# Design review: a nanobody against a DOPA 4,5-dioxygenase family protein

The target was a DOPA 4,5-dioxygenase family protein from Pseudomonadota.

Target sequence: MPRRPENIYPRYHAHVYFGPATVEQARALRELAMVELASAASIGRFHEKLVGPHPHWSFQMAFGAESFEQVIGWLETKRAGLDVLVHGETGDDYADHTAHAMWLGNDAPLDLSGFTPKNA

Starting nanobody, numbered sequentially along the chain: QVKLQQSGGGLVQPGGSLRLSCAASESIDDNILLGWYRQAPGNQRELVATIEGEDVTIYADSVKGRFTISRDNAKNTVYLQMNNLEPGDTAVYYCNLLDLNARKPGPMYWGQGTQVTVSS

Structure prediction before any mutation:
Amino acid sequence: MPRRPENIYPRYHAHVYFGPATVEQARALRELAMVELASAASIGRFHEKLVGPHPHWSFQMAFGAESFEQVIGWLETKRAGLDVLVHGETGDDYADHTAHAMWLGNDAPLDLSGFTPKNA
Amino acid sequence: QVKLQQSGGGLVQPGGSLRLSCAASESIDDNILLGWYRQAPGNQRELVATIEGEDVTIYADSVKGRFTISRDNAKNTVYLQMNNLEPGDTAVYYCNLLDLNARKPGPMYWGQGTQVTVSS
């Protein structure tokens, strides 16, 4: 079972994953987030390409611990089967995408080649 | 599969009103996100209004105060009441259904499109 989101970090990114077959669903979800979560999260650009460590197309949501319950609860009710990576923002990018990674739905292998483990 | 059948639309003068209807082929429960989108020539499809559950509504800024989304669960139908229409409202309007209970991501269900033309 993939690790589920827990509110134990000071800040978070959530990455909503999609692809060519789900692009319209993800676009609608992002439009809703920009209205309903305007005060709780910063909503990133809509990427119809692979960026960073993500193995799927995605858009980002950035939020703090004070908004965690609101954002995660919203995603649980609205994602409608889309998988979401939720990770802590602790200053250690490798750990943030491994030990601090949490999931709504199915997990996915991340491309960690751009990160350097600090405690290898 | 849910089929969405649209009706309403047409040619109207500025300041006029139209009501769009969209009937679903199956029962609509409360965990369904229903919406209206529009697409003018040369533009991407954009959100106009959504309704979730009984009364949670969202409107694009450009239509607030002029358009009203509503639903009638007994008739499995969603409506868009459009008042004080402007030439900028000219577009093909699409109704849309997202099943928020979906366990796997998939395409959203779309109506066939209804032309609305606002011209003097």
């Amino acid at each position: 079972m993939p690790r589920r989101p827990e509110n134990i970090y000071p800040r978070y990114h959530a990455h909503v994953y999609f692809g060519p077959a789900t692009v319209e669903q993800a676009r609608a979800l992002r439009e809703l987030a920009m209205v309903e979560l305007a005060s709780a999260a910063s909503i990133g650009r809509f990427h119809e390409k692979l960026v960073g460590p993500h193995p799927h197309w995605s858009f980002q949501m950035a939020f703090g611990a004070e908004s965690f319950e609101q954002v995660i609860g919203w995603l649980e009710t609205k994602r409608a089967g889309l998988d979401v990576l939720v990770h802590g923002e602790t200053g250690d990018d490798y750990a943030d995408h491994t030990a601090h990674a949490m999931w709504l739905g199915n997990d996915a292998p991340l491309d960690l080649s751009g990160f350097t483990p600090k405690n290898a | 599969q849910v089929k969405l059948q649209q009706s309403g639309g047409g040619l109207v003068q500025p300041g006029g009103s139209l009501r769009l209807s969209c009937a679903a082929s199956e029962s609509i429960d409360d965990n369904i996100l229903l919406g209206w989108y529009r697409q003018a020539p040369g533009n991407q499809r954009e959100l106009v209004a959504t309704i979730e559950g009984e009364d949670v509504t969202i409107y694009a800024d450009s239509v607030k105060g002029r358009f009203t989304i509503s639903r009638d669960n007994a008739k499995n139908t969603v409506y868009l009441q459009m008042n004080n229409l402007e030439p900028g409202d000219t577009a093909v309007y699409y109704c849309n259904l997202l099943d928020l209970n979906a366990r796997k991501p998939g395409p959203m269900y779309w109506g066939q499109g209804t032309q609305v033309t606002v011209s003097s």

Nothing was measured at the bench: all structures and effects on binding were computed predictions.

## CDR2 and CDR3 around target Glu36, Gln25 and Ala80

Round 1 paired V56Y in the binder's CDR2 with D99E in its CDR3. Val56 had only grazed target Glu36, and Asp99 had similarly little contact with target Ala80. The variant ranked far worse than the starting design, which remained the current lead. It could not be placed reliably on the target. Tyrosine may have been too bulky, but the effects of the two mutations could not be separated.

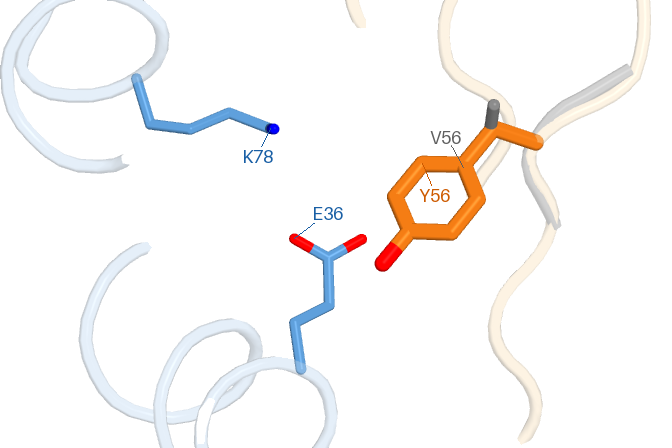
V56Y overlaid on the lead's pose near target Glu36 and Lys78, with the old side chain gray, the new one orange and target residues blue. Throughout, dashed lines are the polar contacts of just the one model drawn; the discussion ignores those that don't recur across predictions.

Round 2 made M108K in CDR3, where methionine had rested against the target's helical residues Gln25 and Ala28. The result was a much poorer predicted binder, with no dependable binding geometry. Lysine is long and flexible like methionine, but its charged tip may have been costly to bury.

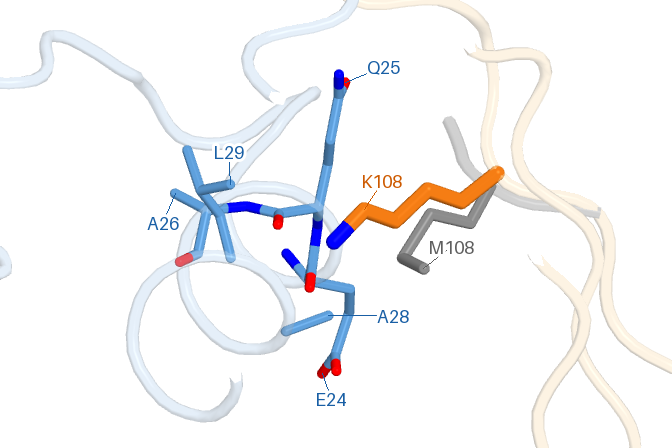
M108K overlaid on the lead's pose beside target Glu24, Gln25, Ala26, Ala28 and Leu29.

In round 3, L98N replaced a CDR3 leucine that lay against target Gln25 and Ala80. It scored below the current lead, and its placement was uncertain. Asparagine is smaller and polar, so it probably made a poorer bridge between the target's helix and loop.

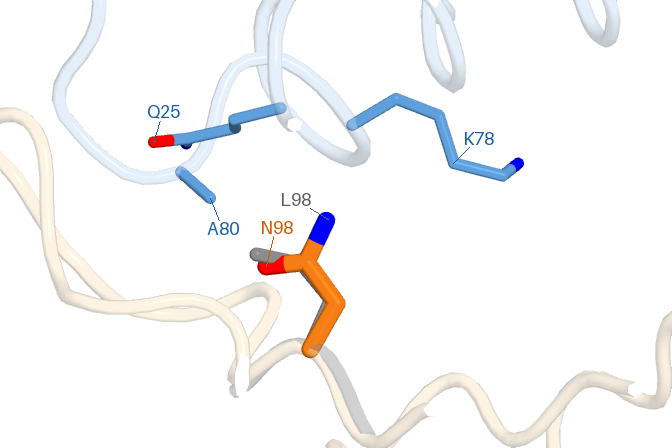
L98N overlaid on the lead's pose near target Gln25, Lys78 and Ala80.

## CDR1 opposite target Leu32

Round 4 introduced L33F in CDR1, at a leucine that only brushed target Leu32. The mutation was predicted to be highly damaging. No trustworthy complex emerged, so contacts could not explain the loss, though there may have been too little room for a rigid ring.

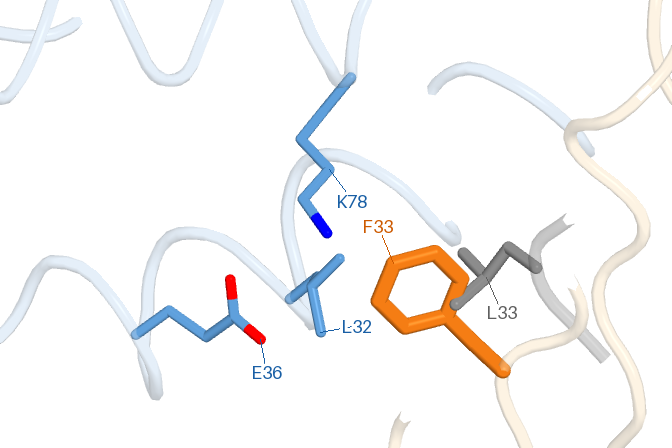
L33F with target Leu32, Glu36 and Lys78.

## CDR3 around target Lys78 and Ala80

Round 5 returned to binder Leu98, the partner of target Gln25 and Ala80, with L98Y. The variant ranked far worse and had no well-defined pose. Since both a small amide and a large aromatic had lost to leucine, the position seemed to need moderate size and aliphatic character.

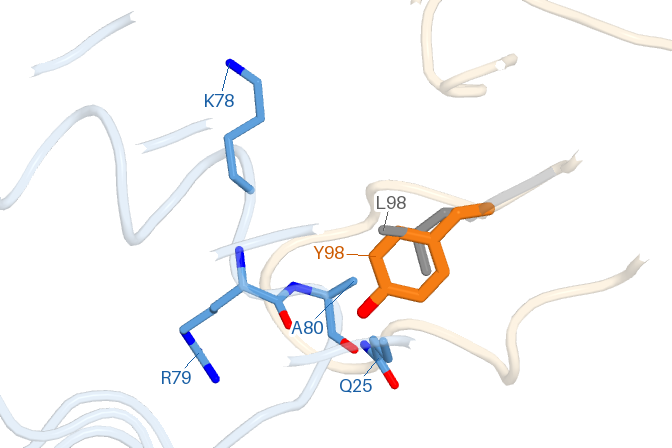
L98Y overlaid on the lead's pose near target Gln25, Lys78, Arg79 and Ala80.

Round 6 tested L100N, changing a CDR3 leucine that had leaned on target Lys78. The modelled interaction became much weaker, leaving the binder's position unresolved. Lysine has a hydrocarbon stem beneath its charge, which leucine probably covered better than a short amide could.

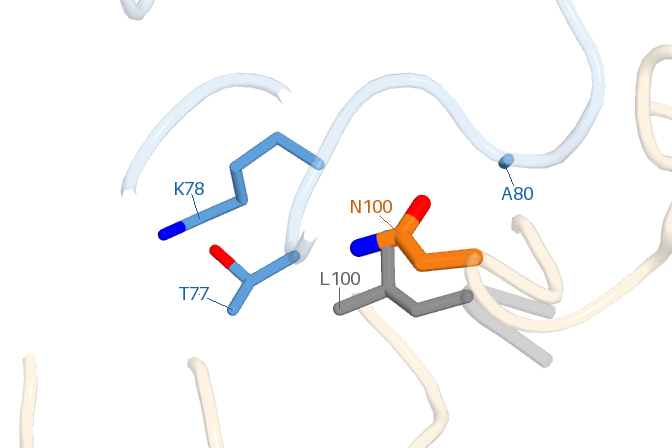
L100N overlaid on the lead's pose beside target Thr77, Lys78 and Ala80.

The mutation in round 7 was P107D, at a CDR3 proline with no lasting target contact. It scored far below the current lead and gave no reliable pose. Direct contacts did not account for this. Proline restricts the backbone and may have held its neighbours in their binding shape, although the added charge could also have mattered.

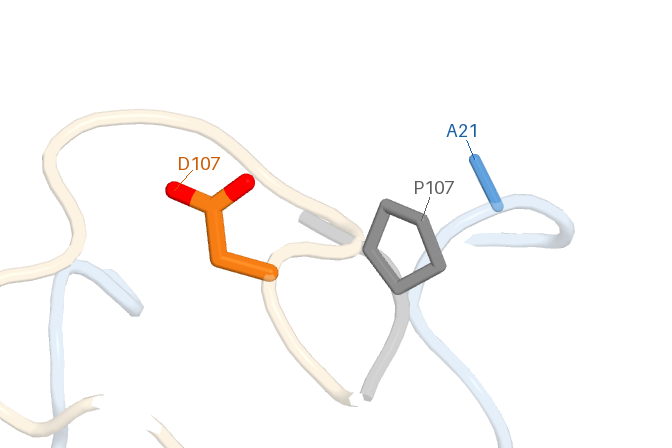
P107D overlaid on the lead's pose with target Ala21.

## The CDRs facing the target's helices

Round 8 combined T50E in CDR2 with M108G in CDR3. Binder Thr50 had skimmed target Leu32, while binder Met108 had covered target Gln25 and Ala28. Together the mutations made a far poorer predicted binder, for which no arrangement was convincing. A charge beside a hydrophobic residue, the removal of methionine's packing, or both could have been responsible.

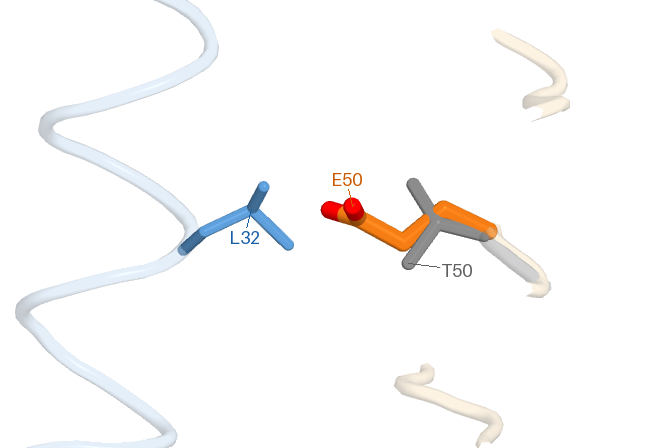
T50E overlaid on the lead's pose next to target Leu32.

Round 9 brought together L33W in CDR1 and E52D in CDR2. Binder Leu33 had lightly touched target Leu32. Binder Glu52 had packed against target Lys78 and formed a salt bridge with it, while sitting near the like charge of target Glu36. The pair ranked far worse, and its contacts could not be established. Tryptophan may have crowded the site, as suspected for phenylalanine, and the shorter aspartate may have fallen short of the lysine, but neither effect was isolated.

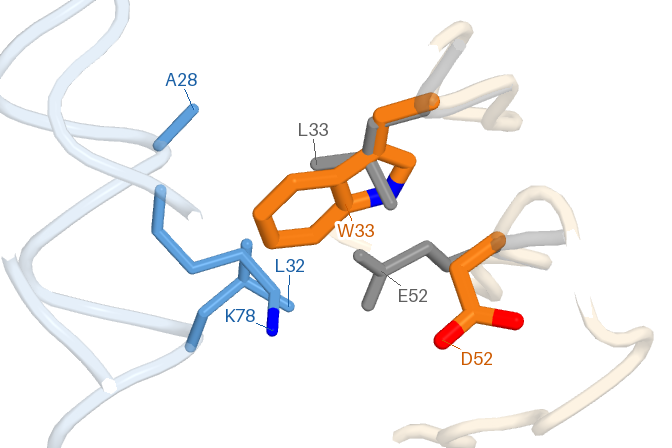
L33W and E52D overlaid on the lead's pose with target Ala28, Leu32 and Lys78.

## CDR3 at target Gln25 and Lys78

In round 10, G106R altered a CDR3 glycine whose backbone had hydrogen-bonded to target Gln25. The modelled interaction weakened sharply, with no credible docking. Glycine fits tight spaces and adopts backbone angles that other residues resist, so arginine plausibly disturbed the loop that presented this bond.

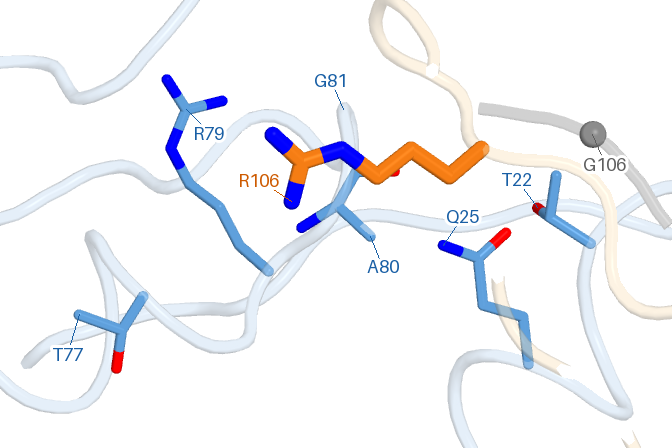
G106R overlaid on the lead's pose among target Thr22, Gln25, Thr77, Arg79, Ala80 and Gly81.

Round 11 revisited the packing of binder Leu100 against target Lys78, using L100Q. This variant scored far below the current lead and could not be positioned with confidence. Glutamine reaches further than asparagine, yet both lost heavily, suggesting that the contact depended on a nonpolar surface more than on length.

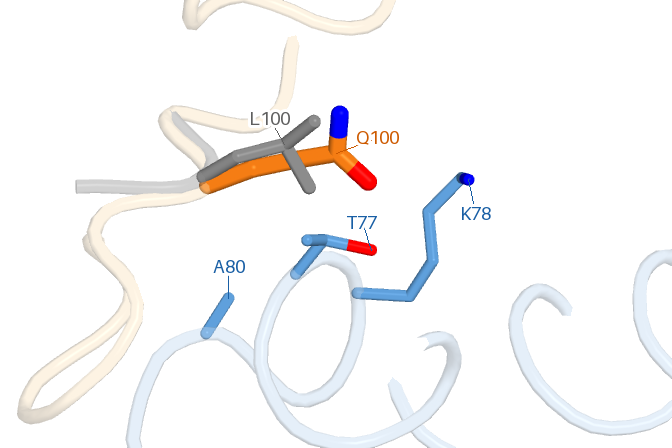
L100Q overlaid on the lead's pose beside target Thr77, Lys78 and Ala80.

## CDR2 along target Glu31 to Glu36

Round 12 made I58V, shortening a CDR2 isoleucine that had sat against target Val35 and Glu36. The variant ranked better and became the current lead. Binder Val58 now contacted target Glu31 and Val35. Elsewhere, binder Tyr37 met target Glu24 and binder Val56 settled against target Glu36, while binder Pro105 lost its packing with target Thr22 and Leu82. Such scattered changes suggested that removing one methyl group let the whole nanobody sit a little differently.

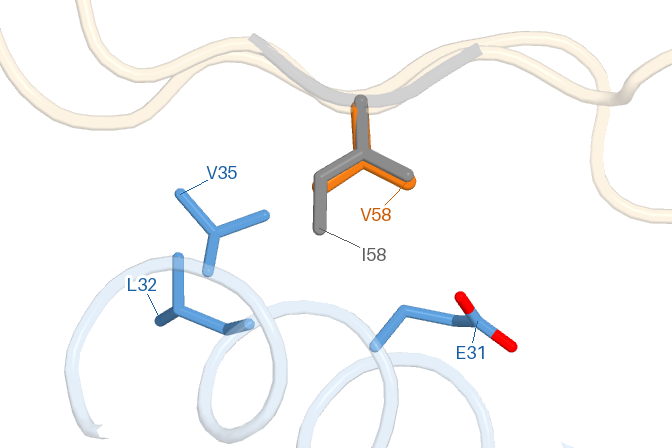
I58V with target Glu31, Leu32 and Val35, the previous binder overlaid on the new pose.

Round 13 added E52S to that design. Binder Glu52 still formed a salt bridge with target Lys78 and lay close to the negative charge of target Glu36. The mutation was predicted to be advantageous and was carried forward with I58V. Ser52 made only faint contact with target Leu32 and Glu36. Binder Glu54 took over the bridge to target Lys78, though it too came near target Glu36. A small neutral residue probably eased crowding or repulsion at position 52 while a neighbour preserved the charge pair.

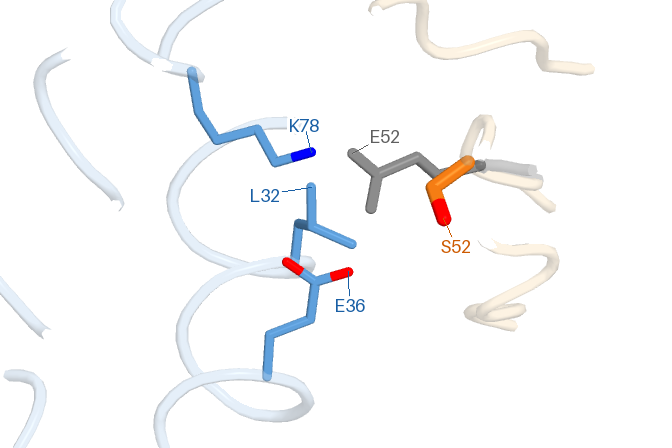
E52S with target Leu32, Glu36 and Lys78.

Round 14 coupled V58I in CDR2 with M108L in CDR3. In the current lead, Val58 rested on target Glu31, and Met108 on target Glu24 and Gln25. The combination ranked far worse, without a dependable pose, and was dropped. It reversed the mutation from round 12, and branched leucine may also have fitted less well than flexible methionine. The share owed to each remained unknown.

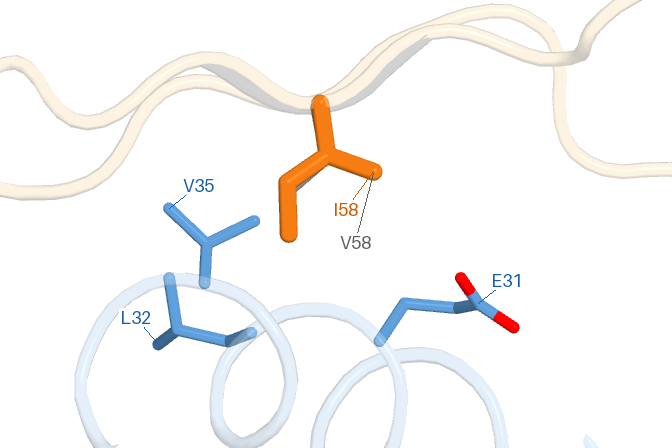
V58I overlaid on the lead's pose near target Glu31, Leu32 and Val35.

## CDR1 beside target Thr77

Round 15 tested N31K in CDR1, where asparagine had hydrogen-bonded to the backbone of target Thr77. The variant was a poorer predicted binder and was not kept. Lys31 found no persistent partner, and the binder's framework Leu47 shifted from target Ala28 to target Glu31. The lost hydrogen bond was the likeliest cause, perhaps compounded by placing a positive charge near target Lys78.

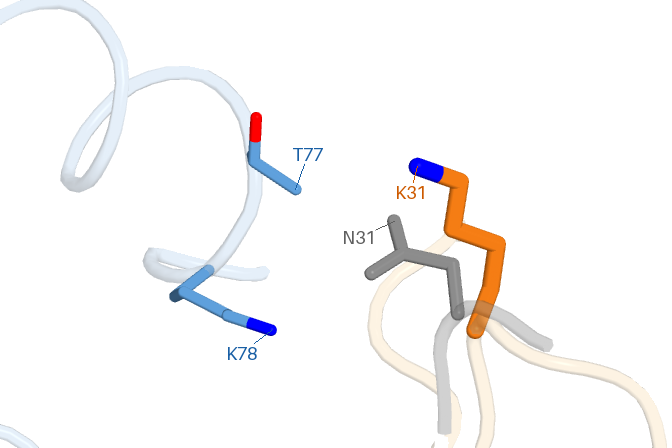
N31K with target Thr77 and Lys78.

## CDR2 at target Glu36 and CDR3 at target Ala80 and Gly81

Round 16 paired V56T in CDR2 with D99V in CDR3. Val56 had packed against target Val35 and Glu36, whereas Asp99 had scarcely reached target Ala80. The modelled interaction became much stronger, and both mutations entered the current lead.

Binder Thr56 lay against target Leu32, Val35 and Glu36 and hydrogen-bonded to that glutamate. Binder Val99 still only grazed target Ala80, but its neighbours engaged that alanine, Leu98 by packing and Leu100 through a hydrogen bond between backbones. Binder Ser52 also gained a hydrogen bond to target Glu36. Threonine keeps valine's branched shape while adding a hydroxyl, which likely suited this partly hydrophobic, partly acidic patch. Valine at position 99 may have favored an extended backbone able to pair with the target loop. Neither mutation was tested alone, so the gain belonged to the pair.

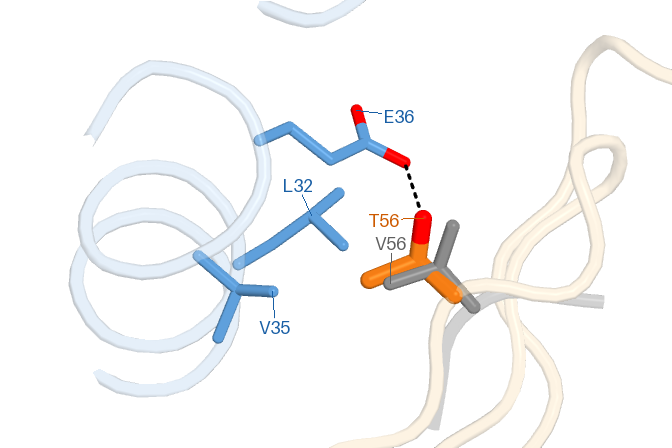
V56T with target Leu32, Val35 and Glu36.

Round 17 made R103Q in CDR3, at an arginine in marginal contact with target Gly81. The mutation was predicted to be tolerated, ranking about level with the current lead, which kept its arginine. Gln103 touched the glycine just as lightly, so this side chain probably contributed little.

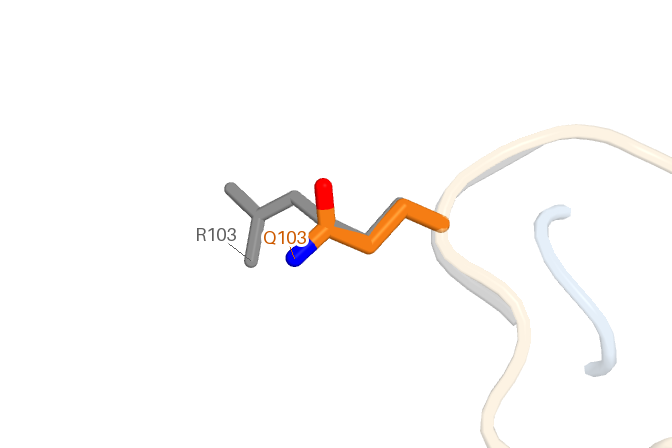
R103Q, with no target residue near enough to be drawn.

## The whole interface

The best design came from round 16 and carried E52S, V56T, I58V and D99V. It was a far better predicted binder than the starting nanobody, and its interface was modelled with confidence.

Final sequence: QVKLQQSGGGLVQPGGSLRLSCAASESIDDNILLGWYRQAPGNQRELVATISGEDTTVYADSVKGRFTISRDNAKNTVYLQMNNLEPGDTAVYYCNLLVLNARKPGPMYWGQGTQVTVSS

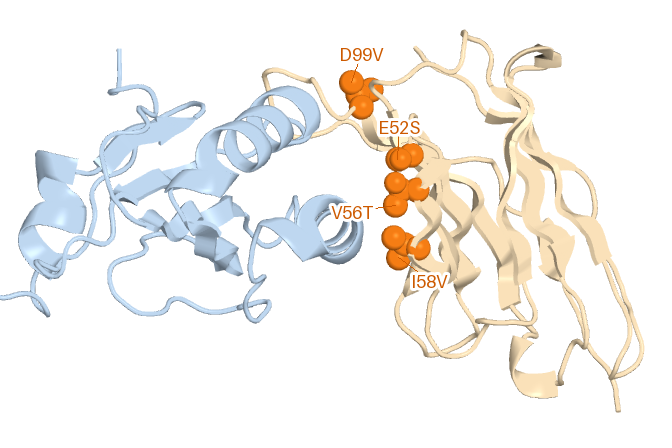
The final complex, with the target pale blue, the binder pale orange and side chains that differ from the start as orange spheres.

Along the target helix from Glu31 to Glu36, the predictions favored compact, neutral CDR2 side chains. Binder Ser52 and Thr56 offered hydroxyls to target Glu36, and binder Val58 packed against target Glu31. Salt bridges joined binder Glu54 to target Lys78 and framework Arg45 to target Glu24. The framework also supplied packing, with Trp110 against target Glu24 and Leu47 against target Ala28.

Around target Gln25 and the stretch from Lys78 to Leu82, the predictions favored nonpolar CDR3 side chains: leucine at 98 and 100, and methionine at 108. Binder Leu100 and Ala102 paired their backbones with target Ala80 and Gly81, respectively, while binder Pro105 covered target Gly81 and Leu82. Binder Gly106 and Pro107 appeared worth keeping for loop shape, as did Val99 in combination with Thr56. In CDR1, Asn31 and Leu33 ranked above their replacements.

The predictions argued against aromatic rings at binder positions 33 and 98, amides in place of Leu98 or Leu100, and the charged residues tried at 31, 106, 107 and 108. Sparse contact did not make a position safe to change: binder Arg103 tolerated a substitution, but those at Leu33 and Pro107 were predicted to be very damaging.